# Designing a minibinder against HypA

The binder covers a patch of HypA where a helix runs beside the protein's C-terminal strand. The strand offers backbone groups for pairing, and the patch mixes hydrophobic side chains with charged ones. The target is the hydrogenase maturation factor HypA from Bacteroidota, and the binder is a 94-residue miniprotein.

Target sequence: MHELSLAMNIVEIVREEADKIGRCAVKRIDLEIGGHSGVVMEALTFAMDEAIKGTPLAEAKINYHWVEAVAACQECCQEFKPTEFDHICPHCNSMQTYLIHGKELKVKSVELEEL

Starting binder: NSEEINVRIRNDGIIEIDAVVKDEYKGEQKMPIRLTPRALKGEYTEEEKIAAGLRRMRRIARRLERRYRAEGRTFTKVISVDENGDVVMNVVVQ

In silico complex, binder last:
């Protein structure tokens, strides 16, 4: 359900921008998905395949680019790879940490072909 | 809302568009678009390529202007040719 709504939003964004350009086919969509985005990749893949049906995107190749999570410590300023359960800095044990990468859910790029 | 769109027609014919899209949760984000034109590449002089690129860019500009004006927005454009022979357009929509 969540992945279907995300897929429909992605399709809407791509359709709107392609329509501004003119008559074209969407050949490729590159998505950027963060490891801590909460997205289940199998569900998103299925949702995207459903969402493109009956649209100008129906024949598009969809590539999924995984982004590893990276956090930063506010106390020692070092970066580290957080786990899903543990955002504690491994260098100084501070709990004052935040994600700098890993929540990406966006269209990285689109390739079109003029009709 | 103010949008800036950059369009480049490369000397090889590929059209690059740096669109700015609005995500209701993440705000404005860039979405690079690469458009392969239908026309086949041939043997053309540099002048012929630039002239074709200018004609193509004017067509793109008219389509964009029509859409934004239909939304009640202003459309401002600058078209130029850079040192590499690429045709470049900067669009500001307000």
């Amino acid at each position: 359900m969540h992945e279907l709504s995300l897929a429909m939003n992605i399709v809407e964004i791509v359709r709107e921008e392609a329509d501004k350009i003119g008559r074209c086919a969407v050949k490729r969509i590159d998505l950027e998905i963060g490891g801590h985005s909460g997205v289940v990749m199998e569900a998103l893949t299925f949702a995207m395949d459903e969402a493109i049906k009956g649209t100008p995107l129906a024949e598009a190749k969809i590539n999924y680019h995984w982004v590893e999570a990276v956090a930063a410590c506010q106390e020692c300023c070092q970066e580290f790879k957080p786990t899903e359960f543990d955002h504690i800095c491994p260098h100084c044990n501070s709990m004052q940490t935040y994600l700098i990468h890993g929540k990406e859910l966006k269209v990285k790029s689109v390739e079109l072909e003029e009709l | 809302n103010s949008e800036e769109i950059n369009v480049r027609i490369r000397n090889d014919g590929i059209i690059e568009i740096d669109a700015v899209v609005k995500d209701e949760y993440k705000g404005e984000q860039k979405m690079p678009i690469r458009l392969t034109p239908r026309a086949l590449k041939g043997e053309y002089t540099e002048e012929e390529k630039i002239a074709a690129g200018l004609r193509r860019m004017r067509r793109i500009a008219r389509r964009l202007e029509r859409r934004y004006r239909a939304e009640g927005r202003t459309f401002t454009k600058v078209i130029s040719v850079d040192e590499n022979g690429d045709v470049v357009m900067n669009v500001v929509v307000q």

Every structure and binding effect described here comes from calculation, with no experiment behind it.

At the start, binder residues 32, 34 and 36, in its third strand, form backbone hydrogen bonds with target V110, L112 and E114. The binder's first helix meets the target around D19 to G22. Each trial mutates the best design so far, the incumbent, and is compared with it.

## The paired strand

Q: Binder Q29, early in the third strand, rests against target K106. What does Q29->D do in trial 1?

A: Predicted affinity decreases sharply, and the mutation is dropped. The model finds no reliable arrangement for the complex. Aspartate beside lysine looks attractive, but it is shorter than glutamine and a poor strand former, which may outweigh its charge.

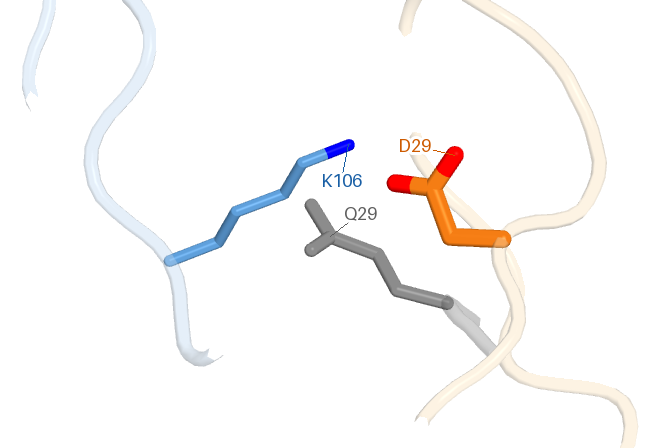
Binder Q29->D beside target K106, with the old side chain gray, the new one orange and target residues blue, as in all the close-ups. Dashes in these pictures mark polar contacts in a single prediction; a bond that most other predictions lack is treated as absent in the text.

Q: Binder R34 pairs through its backbone with target V110 and L112, while binder R63 reaches from the helix to the backbone of target D19, K20 and I21. How does trial 2, R34->W with R63->D, fare?

A: The calculation disfavors the pair, so the incumbent stays. W34 keeps the backbone bonds and adds contact with target S109 and E111, but D63 has no lasting partner. Losing arginine's reach and hydrogen bond donors is a plausible cost, although neither mutation is tested alone.

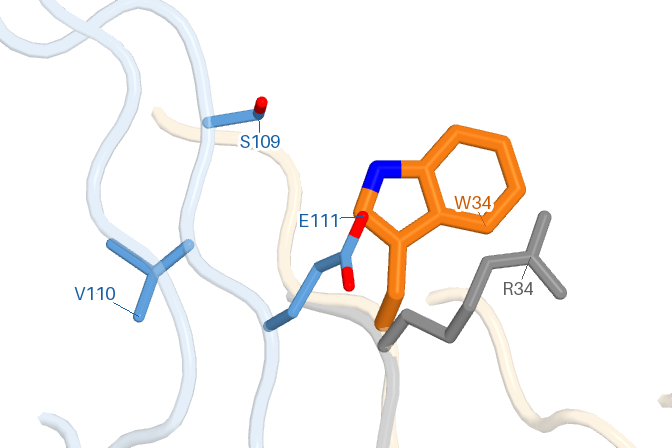
Binder R34->W with target S109, V110 and E111.

Q: Trial 3 combines Q29->V, at the contact with target K106, and L35->H, where the binder's leucine lies against target L112, E113 and E114. What follows?

A: This variant is far less likely to bind, by the model, and is set aside. Its placement on the target becomes uncertain. A polar ring may be a poor substitute for leucine beside L112, but the valine could also be responsible.

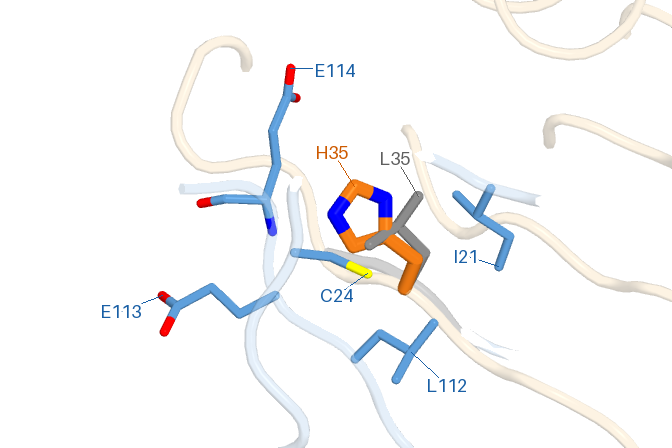
Binder L35->H with target I21, C24, L112, E113 and E114.

## Contacts with the target helix

Q: Binder R67, on the helix, lies against target D19 and K20. What happens with R67->F in trial 4?

A: Predicted affinity increases, and F67 joins the incumbent. The phenylalanine touches K20 and leaves D19. Its ring probably suits the hydrocarbon stem of the lysine, and the mutation also removes a positive charge from beside another.

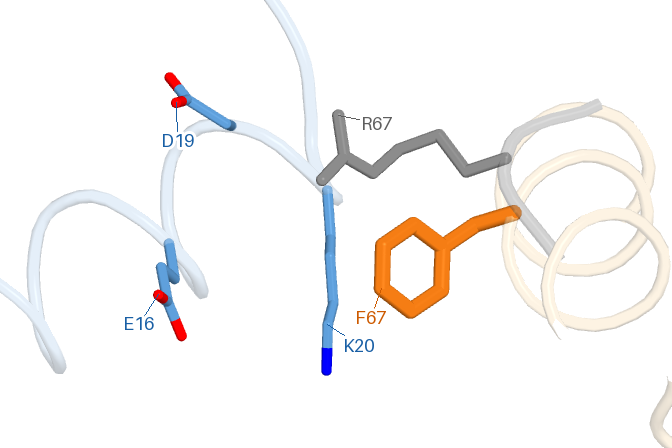
Binder R67->F with target E16, D19 and K20.

Q: Binder M31 reaches I13 and E17 on the target helix and V107 and V110 on the target strand. Binder R63 bonds to the backbone of target D19 and touches I21 and G22. What comes of trial 5, M31->I with R63->L?

A: The pair is predicted to impair binding greatly and is discarded. I31 retains only V107, and L63 makes no persistent contact. Isoleucine branches close to the backbone and may lack the necessary reach, while leucine cannot replace arginine's side-chain hydrogen bond. The two effects cannot be separated.

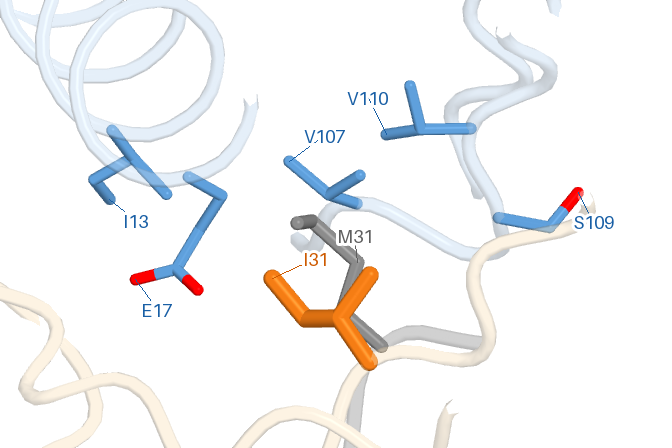
Binder M31->I with target I13, E17, V107, S109 and V110.

## Along the third strand and its adjoining loop

Q: Trial 6 makes L35->W alone, at the binder leucine that meets target L112, E113 and E114. How does the model respond?

A: It strongly disfavors the mutation, and leucine stays. No dependable complex emerges. Tryptophan is hydrophobic too, so the likely difficulty is its bulk, which may keep the paired strands from settling together.

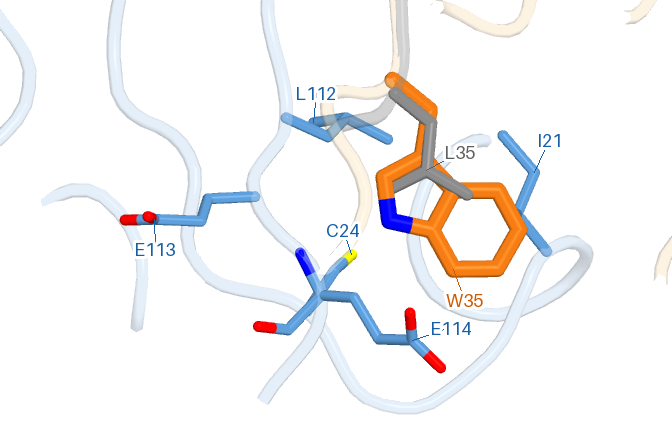
Binder L35->W with target I21, C24, L112, E113 and E114.

Q: In the loop after the strand, binder R38 touches target L115 and bonds through its backbone to E114. What is the effect of R38->E in trial 7?

A: Predicted affinity decreases steeply, leaving the incumbent in place. E38 only grazes E114 and L115, and binder R63 loses its bond to target D19. This end of the target carries E113, E114 and the terminal carboxylate, so it probably repels another negative charge.

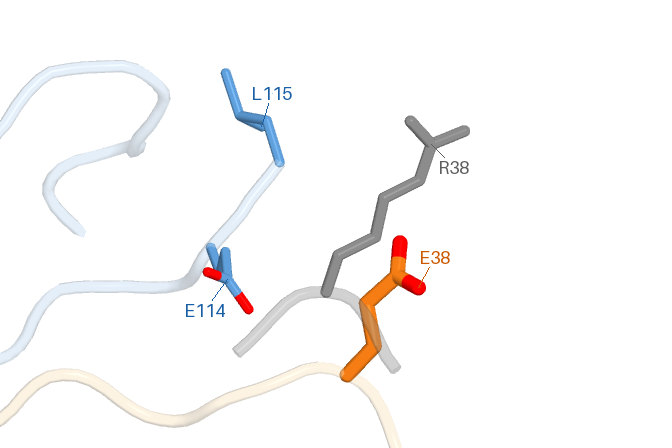
Binder R38->E with target E114 and L115.

Q: Binder M31 sits among target I13, E17, V107 and V110. What does trial 8, M31->Q, bring?

A: Binding becomes much less likely, by the model, and the mutation is rejected. The binder can no longer be placed with confidence. Glutamine is close to methionine in length, which suggests that its polar amide is the problem in these largely hydrophobic surroundings.

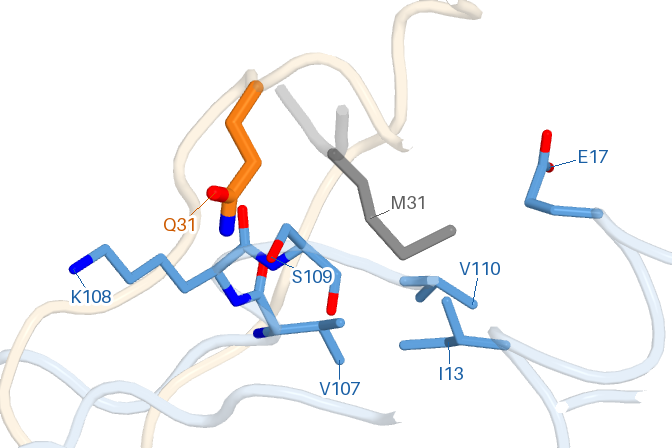
Binder M31->Q, laid onto the earlier design's pose, with target I13, E17, V107, K108, S109 and V110.

Q: Trial 9 pairs M31->L, in that same cluster, with P32->S. The binder's proline touches target S109 and forms a backbone hydrogen bond with V110. What is the result?

A: The pair is predicted to improve binding, and both mutations are carried forward. L31 contacts target E17, V107 and S109, while S32 keeps the V110 bond and adds a backbone bond to K108. Binder V21 loses touch with target I13 and E17. Serine has the backbone NH that proline lacks, so longer strand pairing is a likely explanation, though the leucine may contribute.

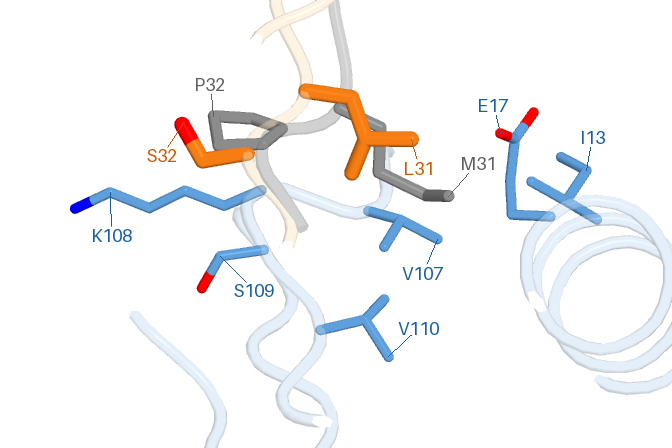
Binder M31->L and P32->S with target I13, E17, V107, K108, S109 and V110.

## Around the hydrophobic center

Q: Binder I60, on the helix, has no regular contact with the target. Does I60->L matter in trial 10?

A: The calculation favors it, and L60 enters the incumbent. The leucine reaches target I21, although binder R38 loses a hydrogen bond to the backbone of target L115. Moving the branch farther along the side chain seems to bring hydrophobic surface within range of I21.

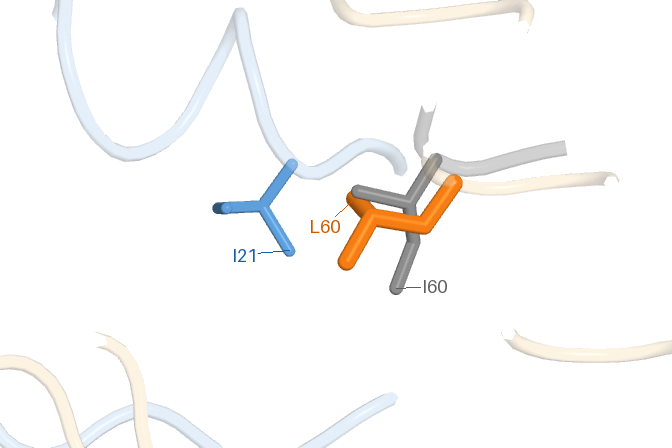
Binder I60->L with target I21.

Q: Binder V21, in the second strand, now makes no sustained target contact. What does V21->E do in trial 11?

A: Predicted affinity is essentially unchanged, and valine is retained. The glutamate finds no partner either, so it probably lies too far from the target for its charge to matter.

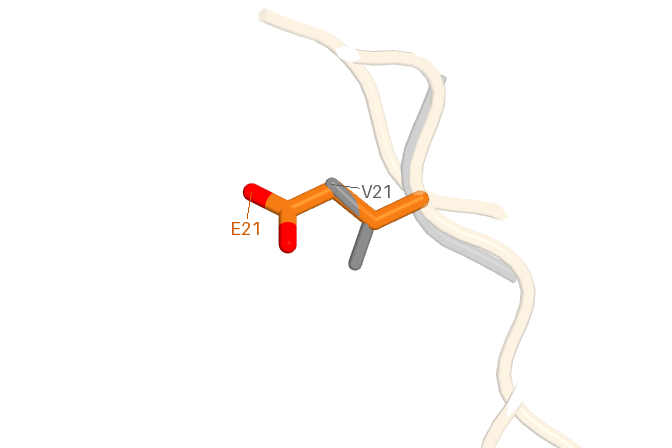
Binder V21->E, with no target residue close enough to draw.

Q: Binder L35 lies along target L112, E113 and E114, and binder L60 touches target I21. How does trial 12, L35->G with L60->Y, turn out?

A: Predicted affinity decreases, and neither mutation is kept. G35 scarcely reaches L112. Y60 contacts target K20 as well as I21, but binder R63 loses its bonds to the backbone of D19 and K20. Glycine may leave a gap and tyrosine may crowd the arginine; either could account for the result.

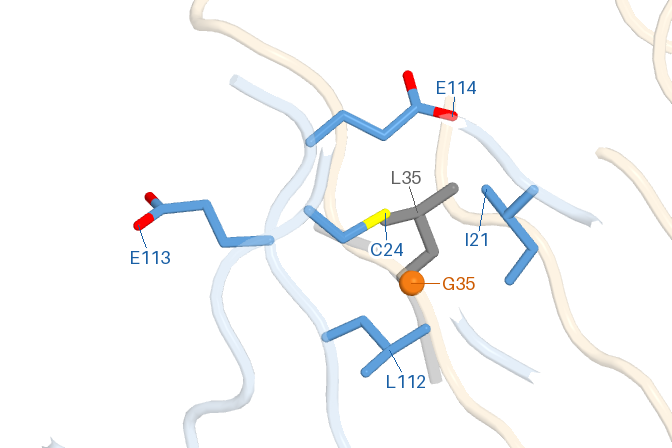
Binder L35->G with target I21, C24, L112, E113 and E114.

Q: Binder I33, in the paired strand, touches target E17 and L112. What happens with I33->N in trial 13?

A: The mutation is predicted to impair binding severely, so isoleucine remains. N33 forms a hydrogen bond with E17 but gives up L112, and binder R63 loses its bond to target K20. The new polar interaction apparently cannot make up for the lost hydrophobic contact.

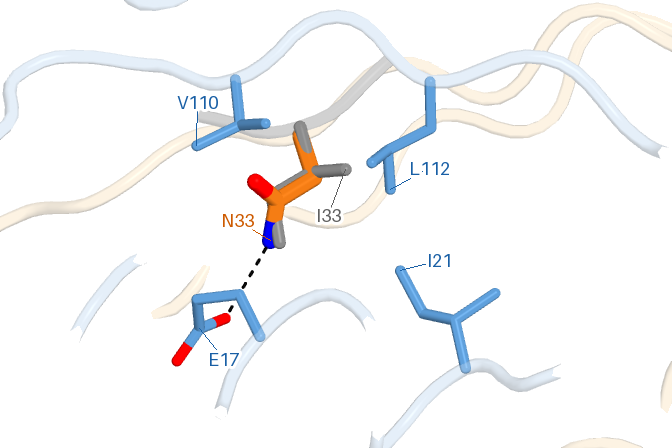
Binder I33->N with target E17, I21, V110 and L112.

## The binder's sheet and the interface rim

Q: Binder V20, in the second strand, has no stable target contact. What does trial 14, V20->I, change?

A: The calculation shows no clear preference, and the incumbent stands. The isoleucine also stays clear of the target, which probably explains the indifference. Binder R38 regains its bond to the backbone of target L115, without evident benefit.

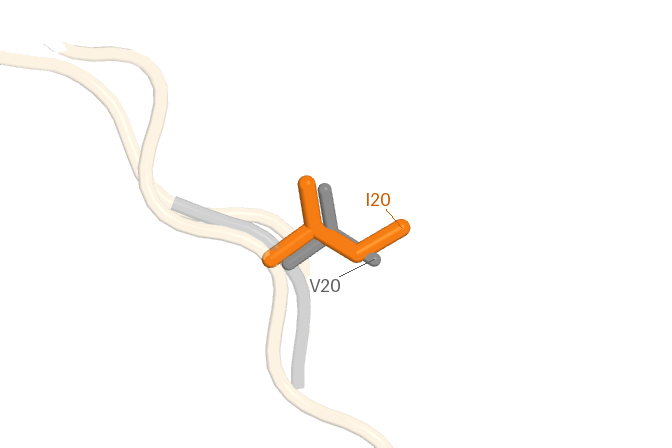
Binder V20->I, with no target residue close enough to draw.

Q: Trial 15 makes I33->L, at the binder residue between target E17 and L112. How does it compare?

A: The variant is about as likely to bind, by the model, and is not adopted. L33 keeps L112 and trades E17 for target V110. Taken with the asparagine result, this suggests that hydrophobic character matters more here than exact branching.

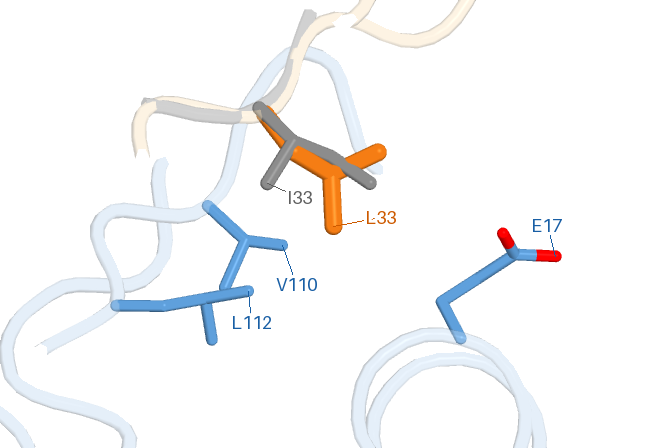
Binder I33->L with target E17, V110 and L112.

Q: Binder L31 contacts target E17, V107 and S109, and binder R38 lies against target E114 and L115. What comes of L31->M with R38->K in trial 16?

A: Predicted affinity holds roughly level, so the incumbent is unchanged. M31 keeps E17 and V107, and K38 forms hydrogen bonds with E114 and L115, while binder L60 slips away from target I21. Both mutations preserve the chemistry of their positions and seem tolerated, although opposing effects could cancel.

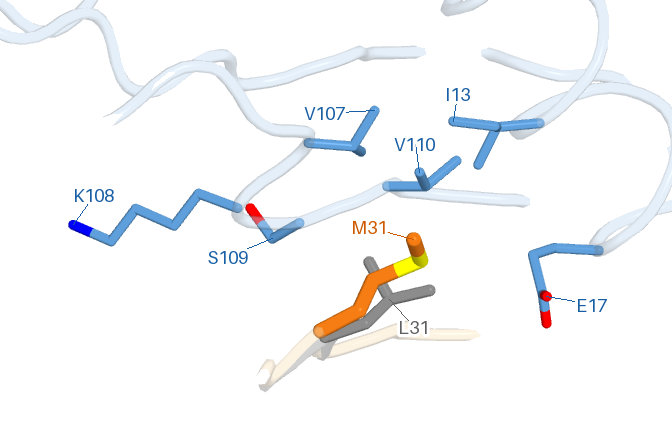
Binder L31->M with target I13, E17, V107, K108, S109 and V110.

Q: Binder E3, in the first strand, only brushes target K20. What does the charge reversal E3->K do in trial 17?

A: It is predicted to leave binding about the same and is not carried forward. K3 sits near the like charge of K20. At the rim, these flexible side chains can probably avoid each other at little cost.

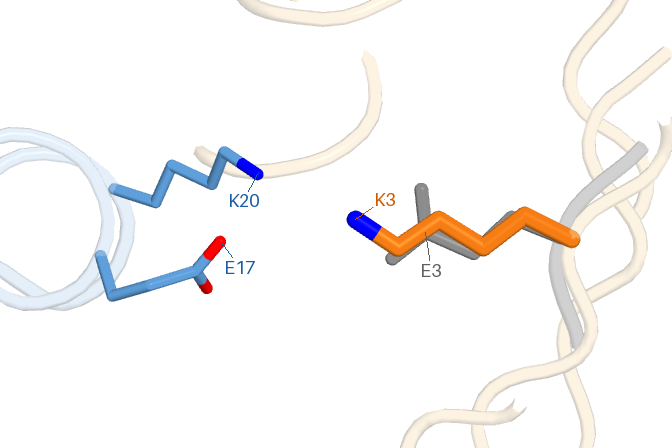
Binder E3->K with target E17 and K20.

## What HypA wants from a binder

The best design is the incumbent from trial 10. It carries M31->L, P32->S, I60->L and R67->F, has a confidently modelled interface, and is predicted to bind far better than the starting design.

Final binder: NSEEINVRIRNDGIIEIDAVVKDEYKGEQKLSIRLTPRALKGEYTEEEKIAAGLRRMRRLARRLERFYRAEGRTFTKVISVDENGDVVMNVVVQ

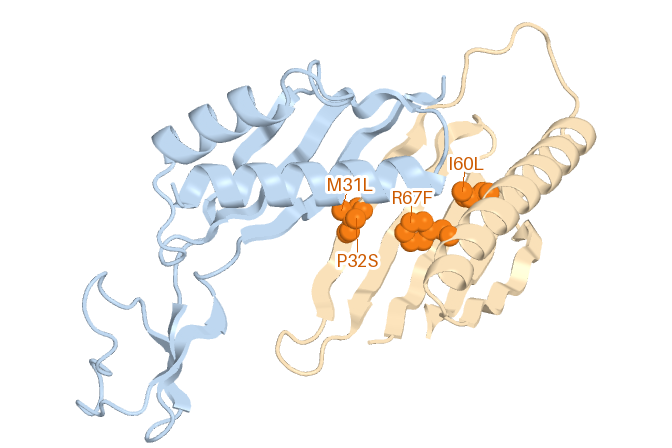
The whole final complex, with the target pale blue, the binder pale orange and side chains that differ from the start as orange spheres.

The predictions favor a binder strand whose residues 32, 34 and 36 pair with the target backbone from K108 to E114, with a free backbone NH at 32. Between them, they favor medium-sized hydrophobic side chains: leucine or methionine at 31, isoleucine or leucine at 33, and leucine at 35. At the acidic end of the target, binder position 38 suits arginine or apparently lysine, and binder R56 supplies a salt bridge to target E114.

On the binder helix, the calculations favor leucine at 60 against target I21 and phenylalanine at 67 against target K20, which binder Y68 also hydrogen bonds. Arginine at 63, bonded to the backbone at the end of the target helix, appears worth keeping, though it is only ever replaced alongside another mutation.

The predictions argue against polar amides at binder positions 31 and 33, tryptophan at 35, and acidic residues at 29 and 38. The substitutions tried at binder positions 3, 20 and 21, at or beyond the rim, make little computed difference.